Client: Which surface does the binder cover on this DUF1540 domain-containing protein from Eubacteriales?

Target: MPKVSCSVESCYYNNSSVCQAEKLQVGGEGASITEATYCESYTSKQNARNAIEQVGYPGQTETICCDVNTCMYNSGWKCSLNEIEISSLCNVSNYAHTDCLSFERNS

Starting minibinder: DGDEDIEELIEQYQEAKIALIEMYRREDSRGAERFIRFVERAIQRLERLIERASPANKRKLRRLREHFQAMLREVIKKFLQ

The two are predicted to dock like this:
């Protein structure tokens, strides 16, 4: 089971800095810098409260899906790492404010 | 207040990041020159704040400047012909 370390405390899925989204989606197709990657699964606690049926319940992360086809760890649109880190510079209110810190560009 | 300036720069970084992501998603370079001017102004402001900041704040502001600079270089390289 992959581990997702995440500093984004405002996310519904964050539990003590560990992501509990069963299927995590990382976005940023074509990104050549970390700043163009993001966690698409980010869900604010407010939005989760408002749309509980559309938001999956927290659980152990089973899969890291990834659209960042330019990352050396992307294999078949999934992350091949056993542990990744999601972070942000600031308070997050939008998925775009997040970054995948484990991103490494293919040469 | 100095903290207000830092908070505003963080908001500008967030706006720039969203614009960068949209340029990638849509492969749309029409806003690239405006993006560059916006980010260059933010970098200039950061350099003035860094000069007067405490050591801890200097590190945070330098990291923010590095993120702006990375985005600037990327837009110049990829979205300006």
């Amino acid at each position: 089971m992959p581990k997702v370390s995440c500093s984004v405390e405002s996310c519904y899925y964050n539990n003590s800095s560990v992501c509990q989204a069963e299927k995590l989606q990382v976005g940023g197709e074509g990104a050549s810098i970390t700043e163009a990657t993001y966690c698409e699964s980010y869900t604010s606690k407010q939005n989760a409260r408002n749309a509980i049926e559309q938001v999956g319940y927290p659980g152990q992360t089973e899969t890291i899906c990834c659209d960042v086809n330019t990352c050396m760890y992307n294999s078949g649109w999934k992350c091949s790492l056993n542990e990744i880190e999601i972070s942000s510079l600031c308070n997050v209110s939008n998925y775009a404010h997040t970054d995948c810190l484990s991103f490494e560009r293919n040469s | 207040d100095g903290d207000e300036d830092i908070e505003e720069l963080i908001e500008q970084y967030q706006e720039a990041k969203i614009a960068l992501i949209e340029m990638y998603r849509r492969e749309d370079s029409r806003g690239a020159e405006r993006f560059i001017r916006f980010v260059e102004r933010a970098i200039q402001r950061l350099e003035r704040l860094i000069e007067r900041a405490s050591p801890a704040n200097k590190r945070k502001l330098r990291r923010l400047r590095e993120h702006f600079q990375a985005m600037l270089r990327e837009v110049i390289k990829k979205f300006l012909q």

Consultant: Binder helices 1 and 3 cover a patch of loops and helical segments, mainly target G30 to Y38 and L89 to D99. The structures are modeled, so every effect on binding is a prediction rather than a measurement.

Client: What does the binder change Q69E do? Q69, on helix 3, has no lasting target contact.

Consultant: Predicted binding is essentially unchanged. Glutamate finds no steady partner either, and the starting design remains the running best.

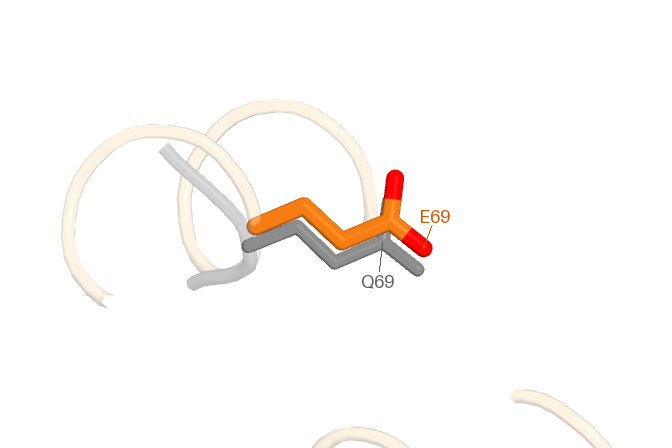
Q69E, with the old side chain gray and the new orange; target residues, blue in close-ups, are too distant to appear here. Throughout, dashed lines are the polar contacts of just the one model drawn; only those that persist from model to model count as bonds in the text.

Client: And H67Y? This helix 3 histidine hydrogen-bonds to target E35 and rests against L89.

Consultant: The calculation strongly disfavors it and cannot place the binder reliably. Tyrosine may be too large to preserve that hydrogen bond.

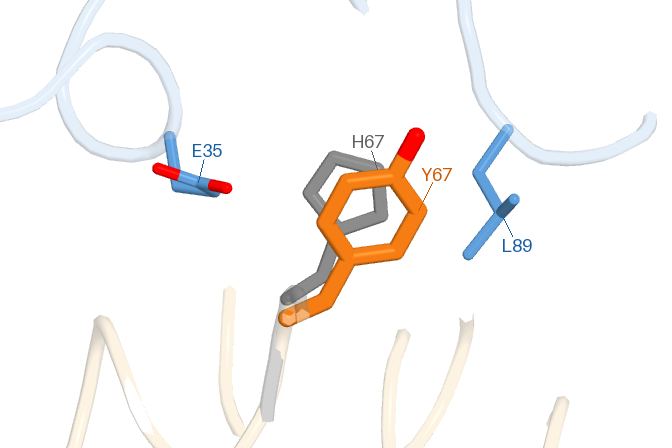
H67Y beside target E35 and L89.

Client: What about I18V, on helix 1, where isoleucine grazes target N94, A96 and H97?

Consultant: Predicted binding is improved, making this the running best. Valine still brushes target A96 and H97, while binder K17 stops packing against A96. These contacts don't explain the gain.

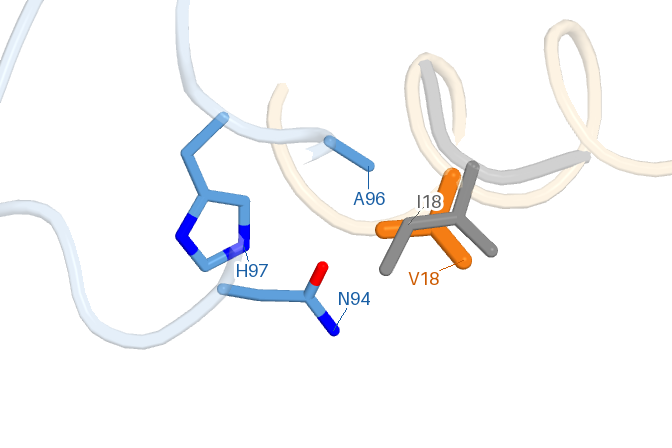
I18V near target N94, A96 and H97.

Client: Q14I/K17E/L20F? Q14 touches target C90, H97 and the N91 backbone. K17 hydrogen-bonds to the target backbone at E35, T37, A96 and T98 and salt-bridges to D99. L20 lies against target E35 and A36.

Consultant: This design is far inferior by the score, with no dependable binding arrangement. Glutamate facing target D99 and backbone carbonyls is a plausible cause, though the changes aren't separated.

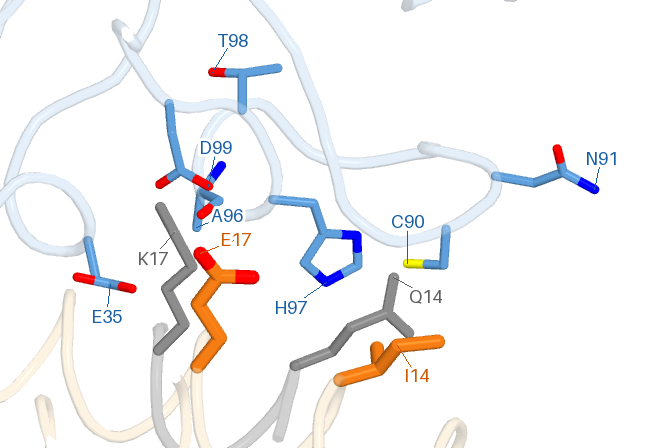
K17E and Q14I, with target residues including E35, N91 and D99.

Client: How about K17L/I21R/R25Y? Besides the lysine's network, that involves I21, against target A36, Y38 and A96, and R25, salt-bridged to target E40 in the running best.

Consultant: It is expected to reduce affinity sharply, and no convincing complex emerges. Leucine cannot supply lysine's hydrogen bonds, and arginine may suit the nonpolar patch poorly.

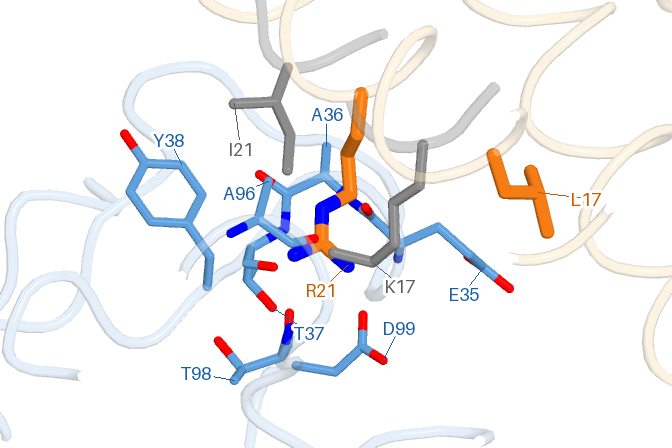
K17L and I21R laid onto the earlier design's pose, near target Y38, A96 and D99.

Client: And I21A alone, at that patch of target A36, Y38 and A96?

Consultant: Predicted binding is reduced. Alanine reaches only target Y38, and binder L20 loses target E35, although binder E74 gains a hydrogen bond to the target S32 backbone. A methyl group probably leaves the patch underfilled.

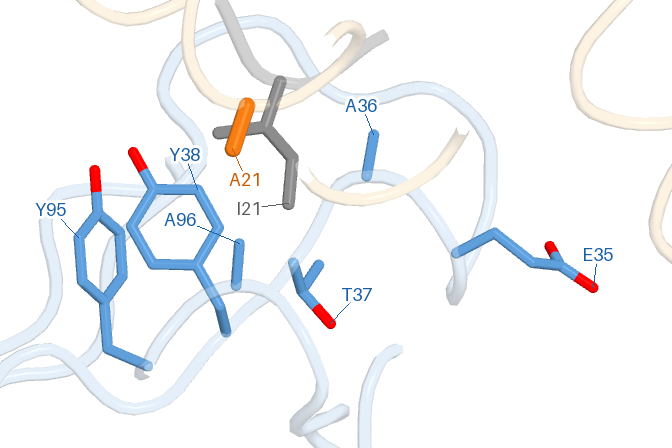
I21A facing target A36, Y38 and A96.

Client: K17Y/L20Y/R25G? These residues hold the backbone network, the packing against target E35 and A36, and the bridge to target E40.

Consultant: The combination is heavily disfavored by the calculation, leaving the binder's placement uncertain. The aromatic rings may crowd the interface, and glycine may loosen helix 1.

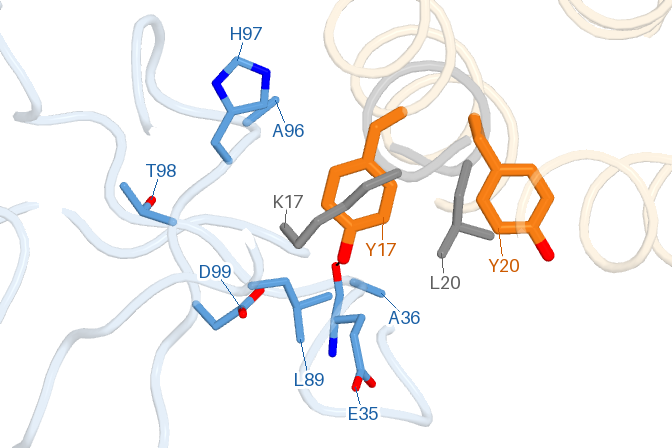
K17Y and L20Y near target E35, A36 and D99.

Client: What of Y13R/Q14S/E74H? Y13 meets target E35 and L89; Q14 meets target C90, N91 and H97; E74 hydrogen-bonds to target S32 and touches I33.

Consultant: By the score it is much inferior, with no trustworthy docking. Lost aromatic packing and disrupted hydrogen bonds could both contribute.

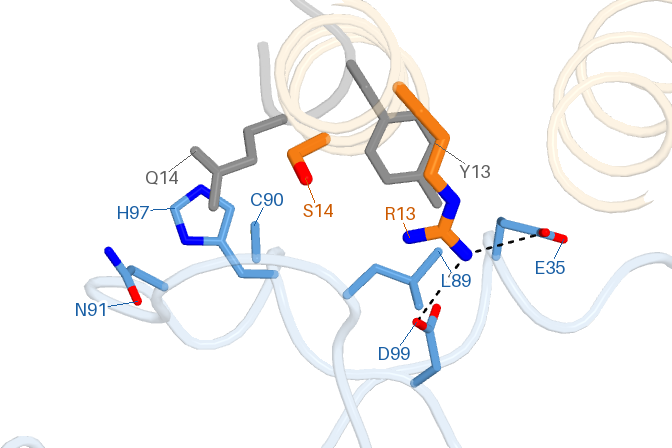
Y13R and Q14S near target E35, L89 and N91.

Client: K17L/I21A/R25Q, then, at the backbone network, the target Y38 patch and the bridge to target E40?

Consultant: Predicted binding is greatly reduced, and the complex is unresolved. I21A is already unfavorable alone; removing the lysine probably adds to that, though R25Q may too.

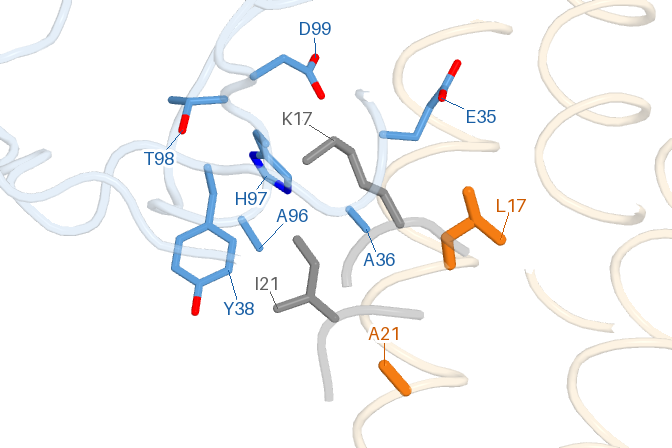
K17L and I21A overlaid on the earlier design's pose, near target Y38, A96 and D99.

Client: Does I50L matter? I50, on helix 2, has no regular target partner.

Consultant: It is about level by the score. Leucine is chemically similar and also stays off the target. The running best still carries only I18V.

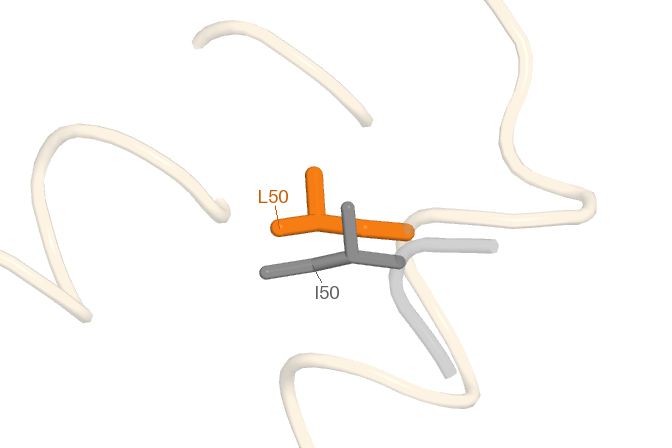
I50L, with no target residue close enough to draw.

Client: And Q14N? The glutamine touches target C90 and H97 and hydrogen-bonds to the N91 backbone.

Consultant: Predicted binding is about the same, so the change isn't kept. The shorter amide retains only target H97, suggesting the other contacts are dispensable here.

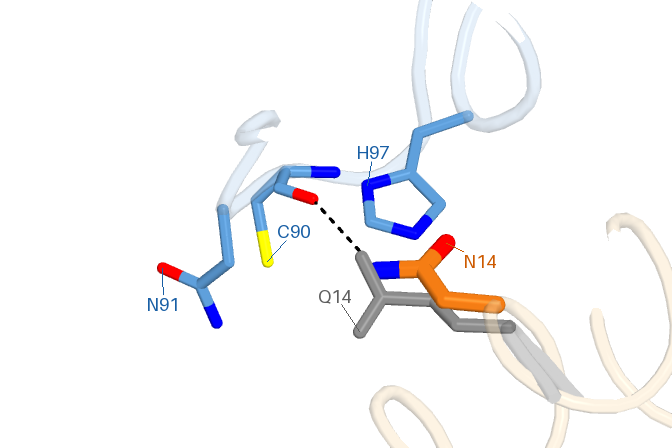
Q14N beside target C90, N91 and H97.

Client: M71I, where the helix 3 methionine leans on target E35?

Consultant: The calculation has no real preference, and methionine stays. Isoleucine also covers target E35, while binder K17 loses its packing there. Either hydrophobic side chain seems adequate.

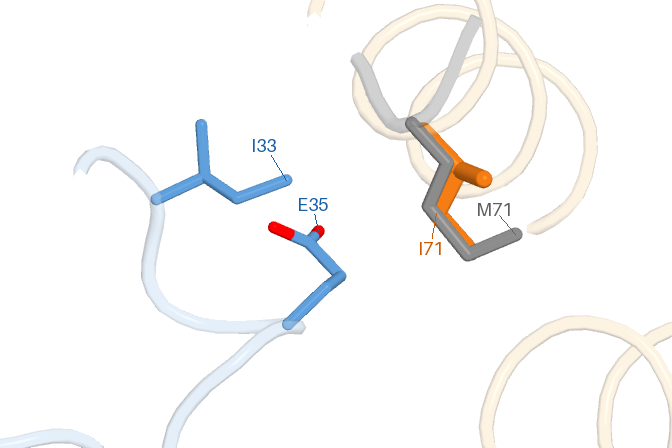
M71I near target I33 and E35.

Client: What about E74M, where glutamate hydrogen-bonds to target S32 and lies along I33?

Consultant: That is expected to reduce affinity severely, and no reliable pose remains. Methionine offers packing but no carboxylate, so the polar interaction with target S32 probably matters.

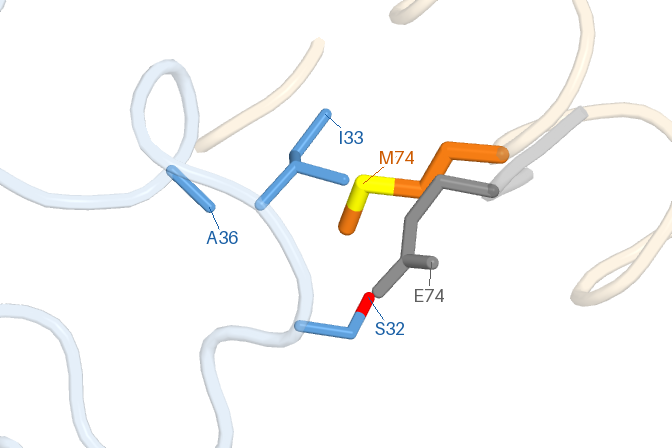
E74M near target S32, I33 and A36.

Client: I10E/L20M/R25K? I10 touches target C90, L20 covers target E35 and A36, and R25 pairs with target E40.

Consultant: This design is superior by the score and becomes the running best, retaining I18V. Glutamate still touches target C90, methionine adds target I33, and lysine trades the salt bridge for packing against target Y38 and a hydrogen bond to Y95. Broader packing may help, but no single change can take the credit.

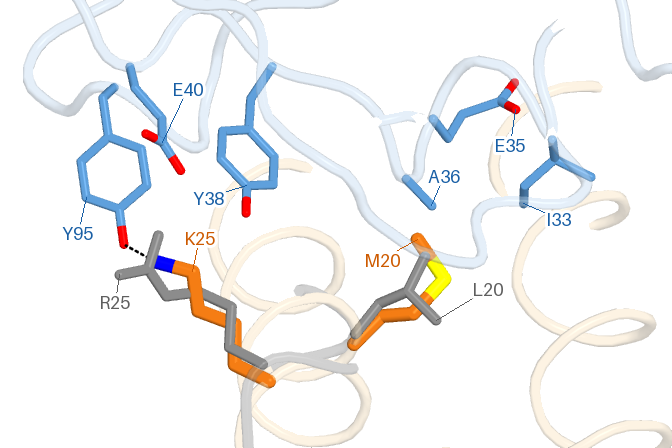
L20M and R25K with target I33, Y38, E40 and Y95 among the neighbors.

Client: Y13Q/Q14L/A70N? Y13 sits against target L89, Q14 engages target C90, N91 and H97, and A70 skims target I33 and E35.

Consultant: It is strongly disfavored by the calculation, without a credible complex. Losing the ring or the amide could be responsible, as could crowding at binder position 70.

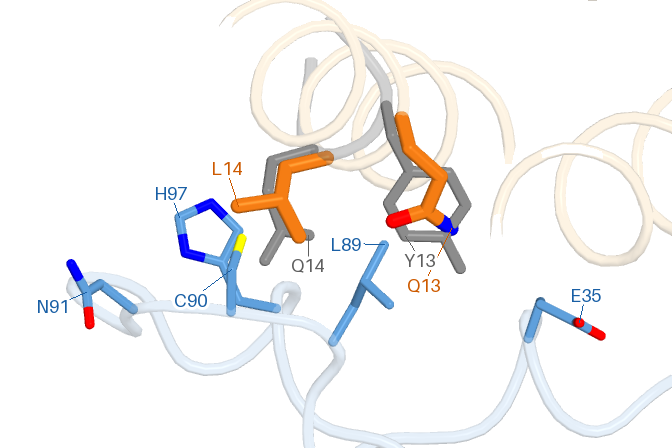
Q14L and Y13Q near target L89, C90 and N91.

Client: What does Q14N do in this running best? Glutamine still contacts target C90, N91 and H97.

Consultant: Here it is expected to enhance affinity, and it is carried forward. Asparagine keeps target H97 and the N91 backbone hydrogen bond, while binder Y13 gains target C90 and binder L64 gains target L89. Since the same change is neutral earlier, its benefit apparently depends on the surrounding sequence.

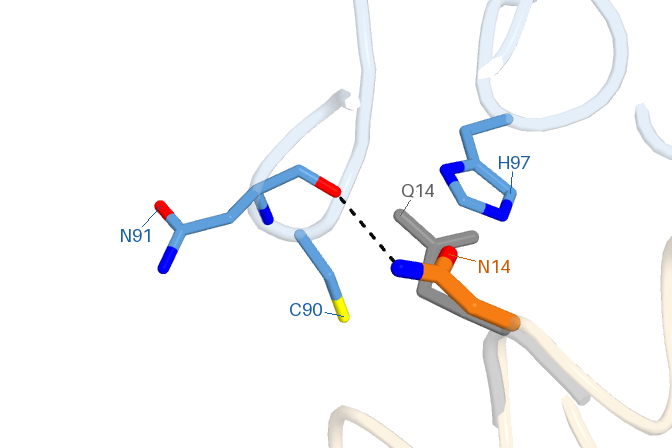
Q14N with target C90, N91 and H97.

Client: And Y13V/K17N/E74Y? Y13 covers target L89 and C90, K17 holds the backbone network and target D99, and E74 engages target S32 and I33.

Consultant: Predicted binding is much reduced. Valine keeps only target L89, asparagine only a hydrogen bond to the target E35 backbone, and tyrosine only target I33. Binder Y24 trades target A31 and A36 for E29, and binder K78 loses target G30. The depleted polar network is a likely cause.

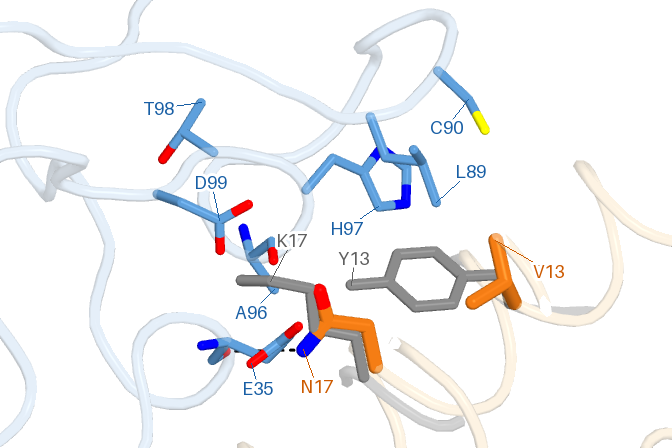
K17N and Y13V near target E35, L89 and D99.

Client: Which design is best overall?

Consultant: The one carrying I10E/Q14N/I18V/L20M/R25K, far superior to the start by the score.

Its sequence: DGDEDIEELEEQYNEAKVAMIEMYKREDSRGAERFIRFVERAIQRLERLIERASPANKRKLRRLREHFQAMLREVIKKFLQ

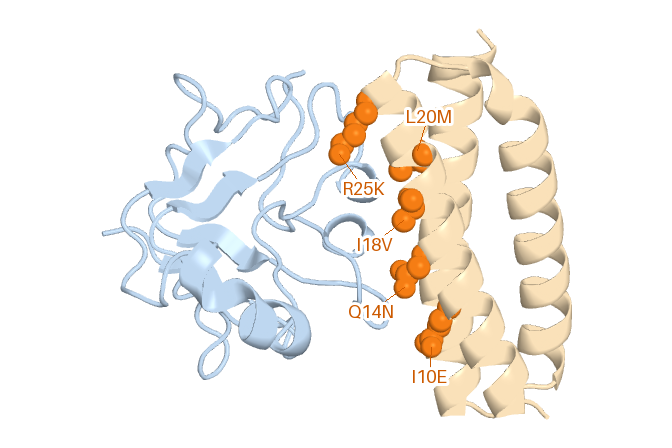
The final complex, with the target pale blue, the binder pale orange and side chains that differ from the start as orange spheres.

Client: So what does this target want from a binder?

Consultant: The predictions favor lysine at binder position 17, reaching the target backbone at E35, T37, A96 and T98 and pairing with D99. Every design replacing it fares much worse, though always alongside other changes. Single changes support binder H67 against target E35, binder E74 against target S32, and an isoleucine-sized hydrophobe at binder position 21 against target Y38 and A96.

Around these, the favored design places an aromatic ring at 13 over target L89 and C90, a short amide at 14 by target N91, and valine at peripheral position 18. Methionine at 20 spans target I33, E35 and A36, and lysine at 25 meets target Y95, although these are supported only together with glutamate at 10. The predictions argue against tyrosine at 67, methionine at 74, alanine at 21, and combinations that remove binder K17 or Y13.